Mutating a minibinder against a Natronoarchaeum DUF7344 domain-containing protein

Target sequence: MRSRENYATDAVFECLAESARRAVIEVLCDRTTATLDELADAVAEQGDTRGGPADRLVPELHHRHLPKLADAGLVEYDAEGGVVEATERTRAADVVAQSVEQCSLLSPDVDATGGEPVHLD

Starting binder, 92 residues: SDEAEELAEKLEKILEEYFEEGDEDYDKFSLIVEAIILLFKYLRAGRMSRERFSNLLDDFEEKLGEENEPFKKIFEEMKEIVEEALKKAEAQ

Predicted complex (target, then binder):
């Protein structure tokens, strides 16, 4: 297990560090499947920063967020079809995200003073 | 790190006792184990309190518990292993 799956824990938490990716996970827990446009609309409704309408989110979802989530197994993304689906890991990721978001651990700096983070290399 | 690697081995053994590779629930719980290991590292680095760590583990159990018949037993075993790891680390 350890050698085969590698402790990719930092990759999962990196995926969950951005609110847009947490919103995608939350939407898919509710809907199981969504189109790229549906996700952009839903994420825009949940976003706290309004730089523009949902159509500005589509390129970021397509090029950055969904590929990263898919690489971690947190969604399945058919980029050519524009469809995103939940996986067996999606609900567990939502649980982790909700739990740690309340403690601000998804921000990189949980201690304002001095200590170097411990990372698995 | 040796503490986190030892914890990881013990938690992974628990998953292997309940699920086989390719099991539907294996991938779900492996993510939870990965999260516990990272949180343990933060705790040992002084980046999180023990109370906060314990609350996160309880929250995982509460939020995932209704979906799996063996989940409660799995979480009990995981919590015992984590507690033993913390006692060992603090005794150093």
């Amino acid at each position: 297990m350890r050698s085969r799956e590698n402790y990719a824990t930092d990759a999962v938490f990196e995926c969950l560090a951005e609110s847009a990716r947490r919103a995608v996970i939350e939407v898919l827990c509710d809907r199981t499947t969504a189109t790229l446009d549906e996700l952009a609309d839903a994420v825009a409704e949940q976003g706290d920063t309004r730089g523009g309408p949902a159509d500005r989110l589509v390129p970021e979802l397509h090029h950055r967020h969904l590929p990263k989530l898919a690489d971690a197994g947190l969604v399945e993304y058919d980029a050519e079809g524009g469809v995103v689906e939940a996986t067996e890991r999606t609900r567990a990721a939502d649980v982790v995200a909700q739990s740690v978001e309340q403690c601000s651990l998804l921000s990189p700096d949980v201690d304002a003073t001095g200590g170097e983070p411990v990372h698995l290399d | 790190s040796d503490e986190a690697e030892e914890l990881a081995e013990k938690l992974e053994k628990i998953l292997e006792e309940y699920f086989e590779e390719g099991d539907e629930d294996y991938d779900k719980f492996s993510l939870i184990v990965e999260a516990i290991i990272l949180l343990f590292k933060y705790l040992r680095a002084g980046r999180m309190s023990r109370e906060r760590f314990s609350n996160l583990l309880d929250d995982f159990e509460e939020k995932l518990g209704e979906e799996n018949e063996p989940f409660k037993k799995i979480f009990e075993e995981m919590k015992e292993i984590v507690e033993e790891a913390l006692k060992k680390a603090e005794a150093q």

The site combines two parts of the target: an N-terminal stretch including Thr9 and Phe13, and a helical stretch from Arg89 to Cys103. There the target offers nonpolar Ala92, Ala93, Val95, Val96 and Val100 alongside polar Gln98, Ser99 and Gln102. The binder meets this surface mainly with its second and third helices.

All structures here are computer models, and all effects on binding are predicted from them rather than measured. Each candidate is compared with the parent, the best design so far. Residues belong to the binder unless marked as the target's.

Candidate 1. Should you worry that E9A, D27E, A45V and D59S might harm binding? Result: Yes, binding is predicted to worsen, and the parent stays. Asp27 in helix 2 rests against target Arg89 and makes a backbone hydrogen bond to it, whereas the longer Glu27 only grazes it. In helix 3, Ser59 loses the hydrogen bond that Asp59 makes to target Ser99. Positions 9 and 45 have no lasting contact, so the weakened polar contacts are the likelier cause.

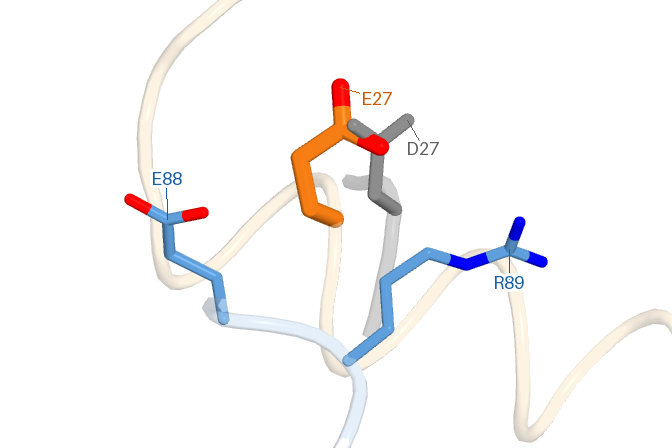
D27E near target Glu88 and Arg89, with the old side chain in gray, the new one in orange and target residues in blue. The close-ups each come from a single predicted structure, whose polar contacts are dashed; the discussion ignores those that don't recur across predictions.

Candidate 2. Is the set Y26F, K28D, L38G and K63R affinity-enhancing, affinity-reducing or affinity-neutral? Result: Affinity-reducing in the model, so it is dropped. Leu38 lies against target Thr9 and Phe13, and glycine has no side chain to do the same. Arg63 stays on target Val95 but trades hydrogen bonds with target Arg91 and Gln98 for one with Gln102. The binder shifts, and Ile32 leaves target Ala92. No single mutation can be blamed.

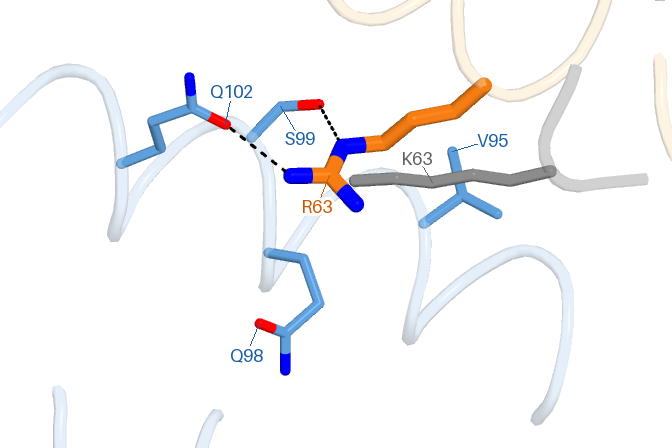
K63R with target Val95, Gln98, Ser99 and Gln102.

Candidate 3. Would I32K with K63N be a gain or a loss for binding? Result: A large predicted loss, and the parent stands. In the parent, Ile32 touches target Ala92, while Lys63 reaches target Arg91, Val95 and Gln98. The candidate cannot be placed reliably, so its contacts are unknown. A charge at 32 may suit the nonpolar surface poorly, although K63N could contribute.

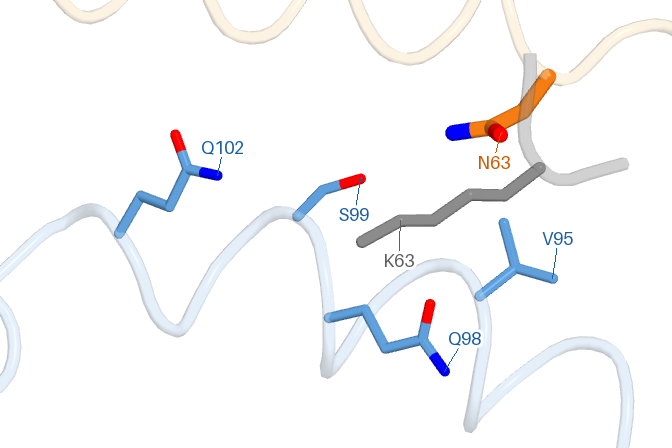
K63N with target Val95, Gln98, Ser99 and Gln102.

Candidate 4. Is there reason to fear that R52M and K63R will spoil binding? Result: No, predicted binding is about the same, and the parent is retained. Met52 lies against target Cys103 as Arg52 does. Arg63 keeps the positive charge, the backbone hydrogen bond to target Arg91 and the contact with target Val95. Met48 also picks up target Leu105. The new side chains seem to do much the same work as the old.

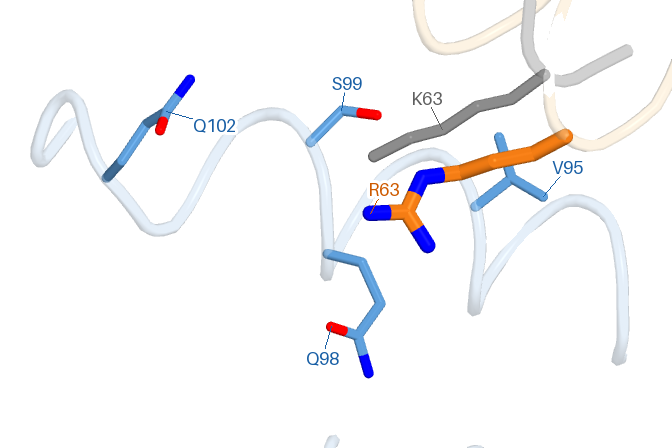
K63R beside target Val95, Gln98, Ser99 and Gln102.

Candidate 5. Do K28D, L31V, D59N and E67M together enhance affinity, reduce it or leave it alone? Result: They sharply reduce predicted affinity and are discarded. No dependable binding arrangement emerges. In the parent, Leu31 sits against target Arg89, Ala92 and Ala93, and Glu67 forms a salt bridge with target Arg91. Methionine cannot make that bridge, and Asp28 may bring a negative charge near target Glu88. These effects cannot be separated from those at 31 and 59.

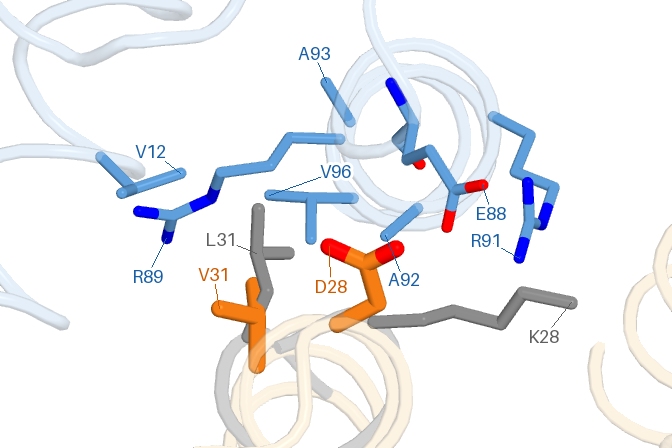
L31V and K28D with target residues including Glu88, Arg89, Ala92 and Ala93.

Candidate 6. Would E12D, A45I, R47K and K63G bring a gain or a loss? Result: Neither, by prediction, so the parent stays. Gly63 gives up the lysine's hydrogen bonds and most of its packing, and Lys47 lacks the contact of Arg47 with target Pro117. The binder shifts and sheds contacts at 59, 64 and 67, while Asp12 gains a salt bridge to target Arg2. That bridge may compensate, but the contacts do not fully explain the even outcome.

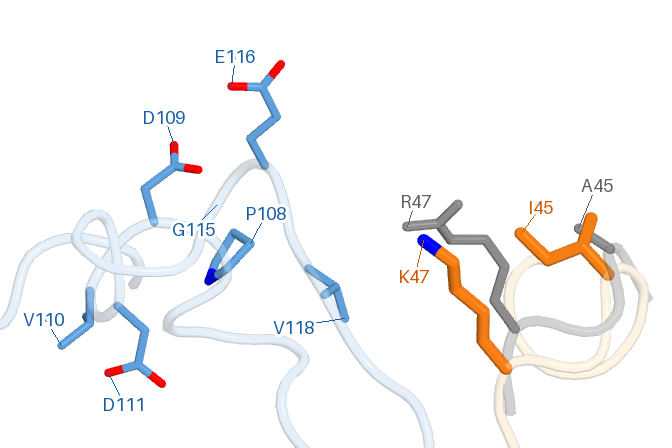
R47K and A45I with target residues including Asp109, Val110, Glu116 and Val118.

Candidate 7. Should you be concerned that Y26F, D27N, A45K and F60E might damage binding? Result: Yes, binding is predicted to be far worse, and the set is rejected. The model finds no convincing placement. The parent's Phe60 covers target Val96 and Ser99, and burying a carboxylate beside that valine would probably be costly. D27N also alters a residue touching target Arg89, so the blame remains uncertain.

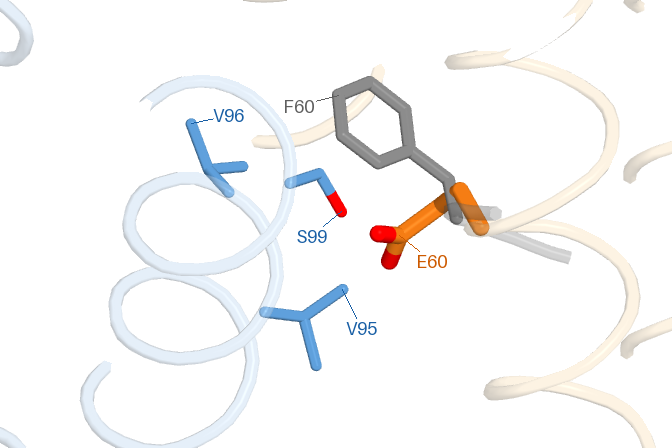
F60E, overlaid on the parent's pose, with target Val95, Val96 and Ser99.

Candidate 8. How would you categorise E9T, E21D, R52Y and K63W: enhancing, reducing or neutral? Result: Strongly affinity-reducing in the prediction, and none is kept. Positions 9 and 21 make no steady contact in the parent, whereas Arg52 meets target Cys103 and Lys63 lies along target Val95. Rigid rings may fit poorly where these flexible chains sit, though there is no trustworthy model of the new complex to confirm it.

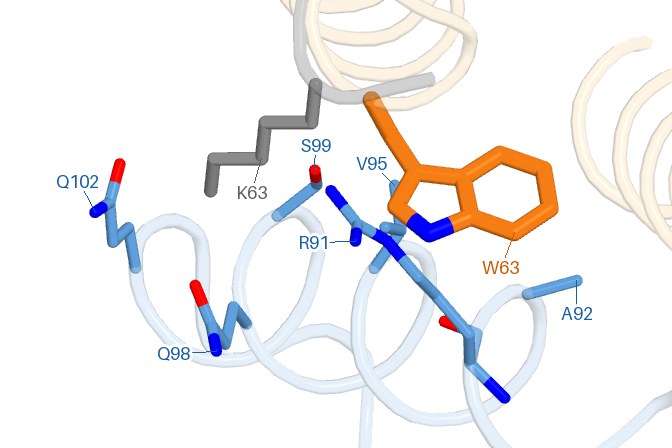
K63W, overlaid on the parent's pose, with target residues including Arg91, Val95 and Gln98.

Candidate 9. Would L38G, E51R, L56I and D59L be a gain or a loss for binding? Result: A large predicted gain, and this becomes the parent. Ile56 keeps the leucine's contacts with target Val100 and Cys103 but leaves Ser99. Leu59 replaces the hydrogen bond to target Ser99 with packing on that residue and target Gln102. Gly38 and Arg51 scarcely reach the target, and Arg52 leaves target Cys103 as the binder moves. A better nonpolar fit along helix 3 is plausible, but no mutation is isolated. L38G also appears in candidate 2, so it cannot be judged apart from its companions.

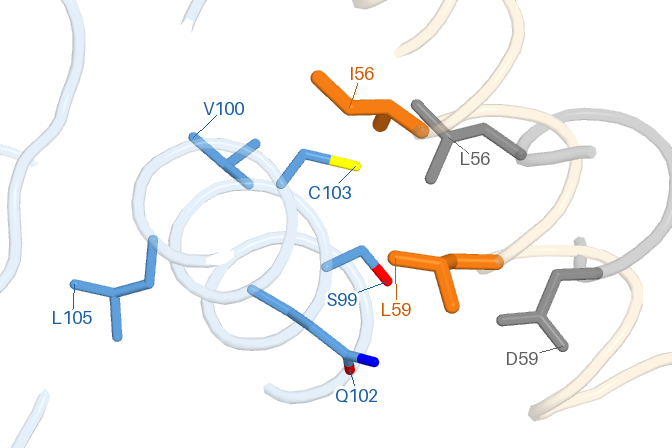
L56I and D59L with target Ser99, Val100, Gln102, Cys103 and Leu105.

Candidate 10. Should you worry that L31Q and A35Y might wreck binding? Result: Yes, binding is expected to worsen greatly, so the parent stays. Leu31 now nestles among target Val12, Leu74, Arg89, Ala92 and Ala93, and Ala35 fits against target Phe13 and Val96. The candidate has no reliable placement. A polar amide probably suits the first spot poorly, and a tyrosine may overcrowd the second.

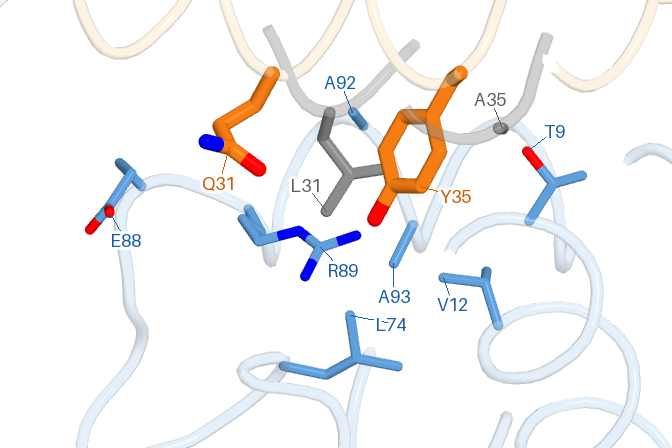
L31Q and A35Y with target residues including Val12, Leu74, Arg89, Ala92 and Ala93.

Candidate 11. Is the set S1L, L39Y, I56L and L64W affinity-enhancing, reducing or neutral? Result: Strongly reducing, as modelled, and it is dropped. Tyr39 keeps the leucine's contact with target Phe13 and adds hydrogen bonds to target Ser99 and the Val100 backbone. Position 56 leaves target Val100, and position 64 moves from target Val95 to Arg91 and Ala92. Glu34 loses its salt bridge to target Arg89. The larger rings may push the binder into a poorer position despite making new contacts.

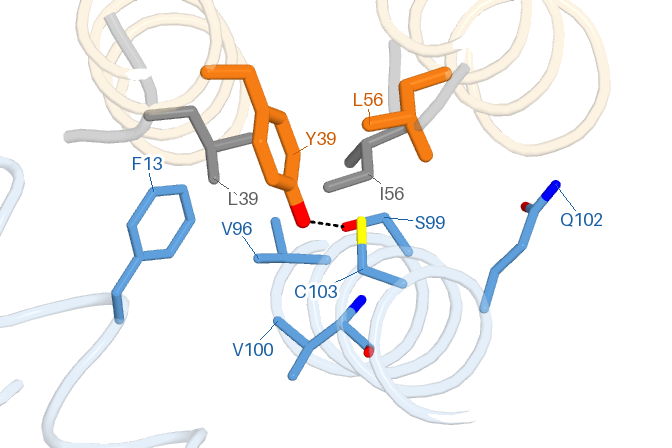
L39Y and I56L with target Phe13, Val96, Ser99, Val100, Gln102 and Cys103.

Candidate 12. Would binding gain or lose from L31E, R52N, F60Y and K63Y? Result: It is predicted to lose heavily, and the parent stands. No credible complex is found. Glu31 puts a charge into a largely nonpolar spot, and Asn52 cannot keep the salt bridge that Arg52 now makes to target Asp109. The tyrosines add a hydroxyl near target Val96 and bulk near target Val95. Any of these could contribute.

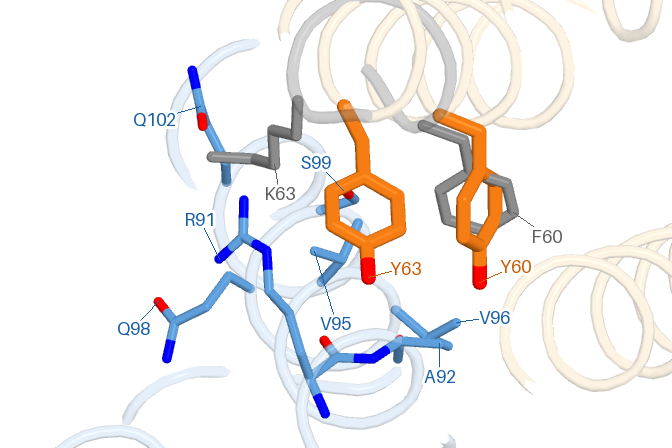
K63Y and F60Y, overlaid on the parent's pose, with target residues including Arg91, Val95, Val96 and Ser99.

Candidate 13. Is there reason to fear that L31V, R52M, L59S and F60I will spoil binding? Result: No, they are predicted to enhance it, and this becomes the parent. Val31 retains target Arg89, Ala92 and Ala93, and Ile60 retains target Val96. Met52 trades the bridge to target Asp109 for packing on target Cys103. Ser59 hydrogen-bonds to target Ser99, and Ile60 adds a backbone hydrogen bond there. As the binder resettles, Lys41 pairs with target Asp10 and Tyr42 meets target Phe13. Smaller, still nonpolar residues at 31 and 60 may allow a closer fit. Val31 and Ser59 each appear in an earlier losing set, so context seems to matter.

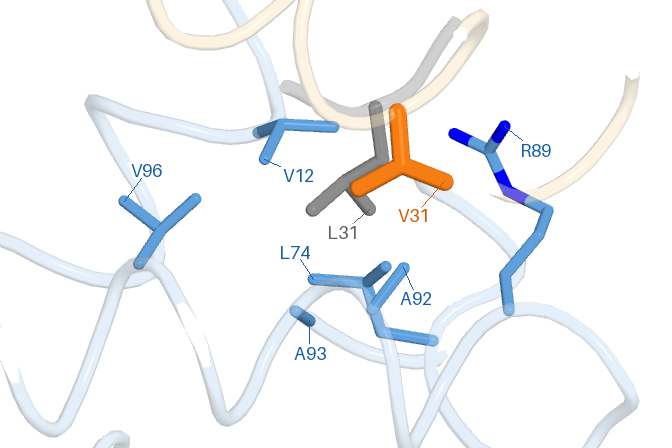
L31V with target Val12, Leu74, Arg89, Ala92, Ala93 and Val96.

Candidate 14. How would you categorise S1A, E34G, Y42F and N55Q: enhancing, reducing or neutral? Result: Affinity-reducing by prediction, so none is kept. Gly34 loses the glutamate's salt bridge to target Arg89 and most of its contact with target Val12, a plausible cause. Phe42 stays on target Phe13, but Gln55 hardly reaches target Cys103, which Asn55 touches. Ile60 also slips off target Val96.

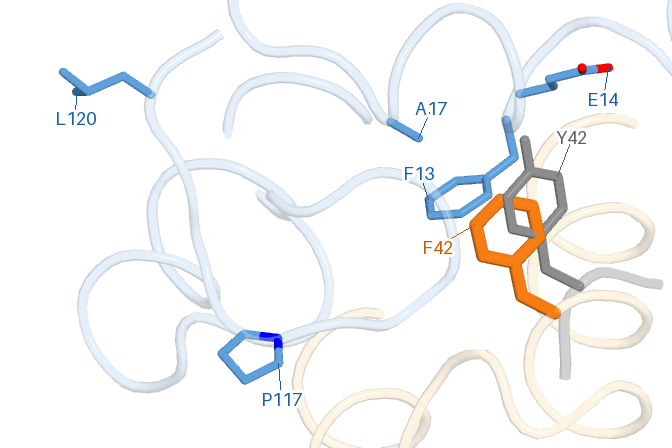
Y42F with target Phe13, Glu14, Ala17, Pro117 and Leu120.

Candidate 15. Would E5Q, A35L, I56L and K63N be a gain or a loss? Result: A large computed loss, and the parent stays. Leu35 adds target Phe13 to its contacts, and Leu56 adds target Leu105. Asn63 hydrogen-bonds to target Ser99 and Gln102 but lacks the lysine's packing along that helix. The binder shifts, parting Lys41 from target Asp10 and Ile60 from target Val96. As in candidate 10, extra bulk at 35 may act as a wedge.

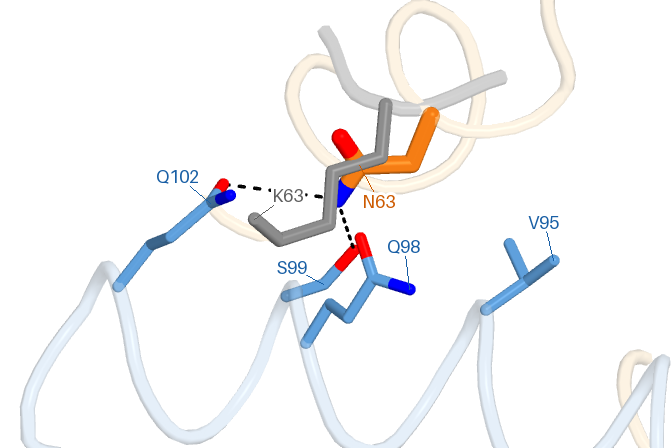
K63N beside target Val95, Gln98, Ser99 and Gln102.

Candidate 16. Should you be concerned that E5D, I37V, I56M and K63F might harm binding? Result: Yes, binding is predicted to worsen, and the set is discarded. Val37 still touches target Thr9, and Met56 still covers target Val100 and Cys103. Phe63 lies where the lysine does but cannot make its hydrogen bond to target Gln102, which Ser59 now supplies. Ile60 again loses target Val96, which may matter more than the added packing.

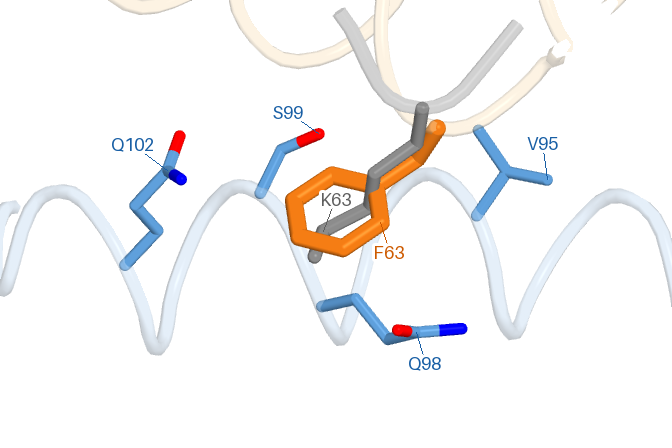
K63F with target Val95, Gln98, Ser99 and Gln102.

Candidate 17. Is A8Y with L39M affinity-enhancing, affinity-reducing or affinity-neutral? Result: Affinity-enhancing in the model, and this becomes the parent. Ala8 in helix 1 has no lasting contact, whereas Tyr8 reaches target Thr9. Met39 keeps the leucine's contact with target Phe13, and a shift lets Ser59 hydrogen-bond to target Gln102. The tyrosine's reach, the methionine's flexibility or both may be responsible.

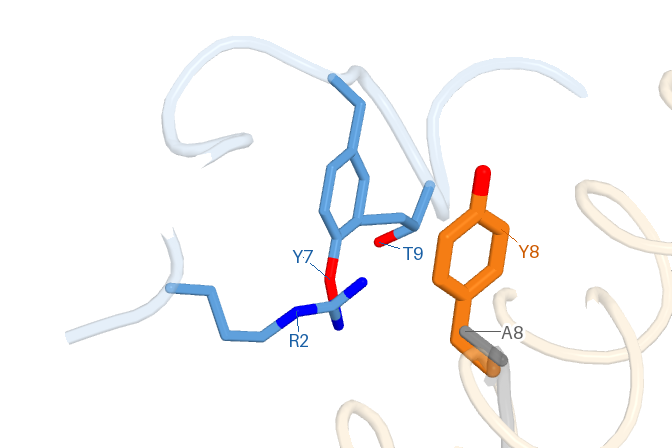
A8Y with target Arg2, Tyr7 and Thr9.

Candidate 18. Would E12F, D27L, V31A and E34I be a gain or a loss for binding? Result: A large predicted loss, and the parent stands. Val31 touches target Val12, Arg89, Ala92 and Ala93, of which Ala31 keeps only Ala92. Ile34 preserves packing on target Thr9 and Val12 but forfeits the salt bridge to target Arg89. Leu27 gains target Glu88, apparently too little to offset these losses, and Phe12 makes no steady contact.

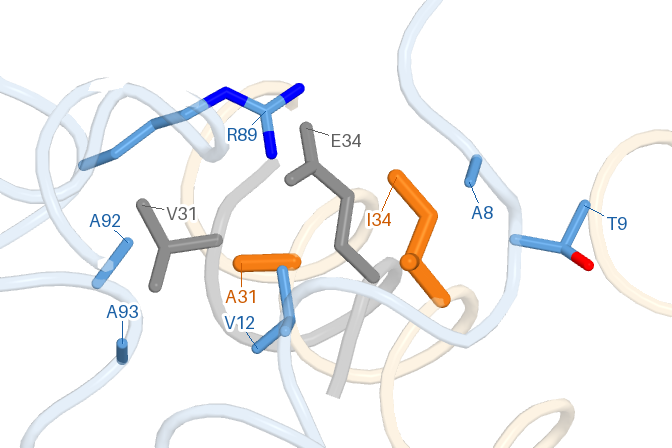
E34I and V31A with target Ala8, Thr9, Val12, Arg89, Ala92 and Ala93.

The best design overall is candidate 17: SDEAEELYEKLEKILEEYFEEGDEDYDKFSVIVEAIIGMFKYLRAGRMSRRMFSNILDSIEEKLGEENEPFKKIFEEMKEIVEEALKKAEAQ

It differs from the start by A8Y, L31V, L38G, L39M, E51R, R52M, L56I, D59S and F60I. It is predicted to bind far better, and its interface is modelled with confidence.

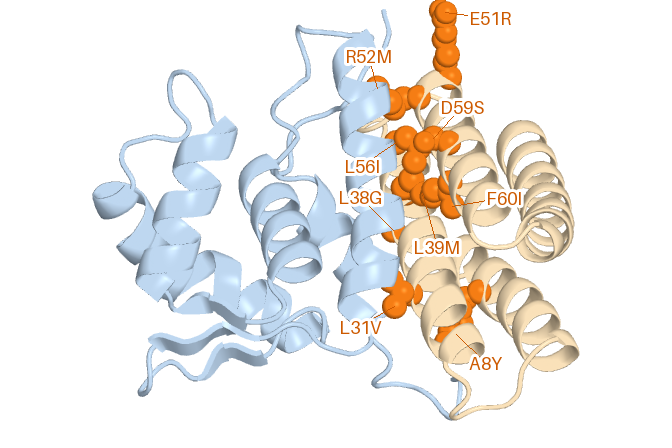
The final complex, with the target in pale blue, the binder in pale orange and side chains that differ from the start as orange spheres.

What does this target want from a binder? Because the mutations come in groups, each preference is an inference. The predictions favor medium-sized nonpolar side chains along the target's helical stretch: Val31 on target Ala92 and Ala93, Ile60 on target Val96, Ile56 on target Val100 and Cys103, and Met52 on target Cys103. Position 35, also facing target Val96, does best as a small alanine. Met39, Tyr42 and Met48 gather around target Phe13, while Tyr8 and Ile37 cover target Thr9.

Around this core, the predictions favor matched polar partners: Glu34 for target Arg89, Lys41 for target Asp10, and Ser59 for target Ser99 and Gln102. A long, flexible Lys63 both packs and hydrogen-bonds, although arginine and glycine are tolerated there in early candidates.

The predictions disfavor sets that put charged or polar groups at 31, 32 or 60, shrink 31 to alanine, enlarge 35, remove the acid at 34, replace Ile56 or place an aromatic ring at 63. Extra contacts appear to be a poor trade when they pull Ile60 off target Val96 or break the flanking salt bridges.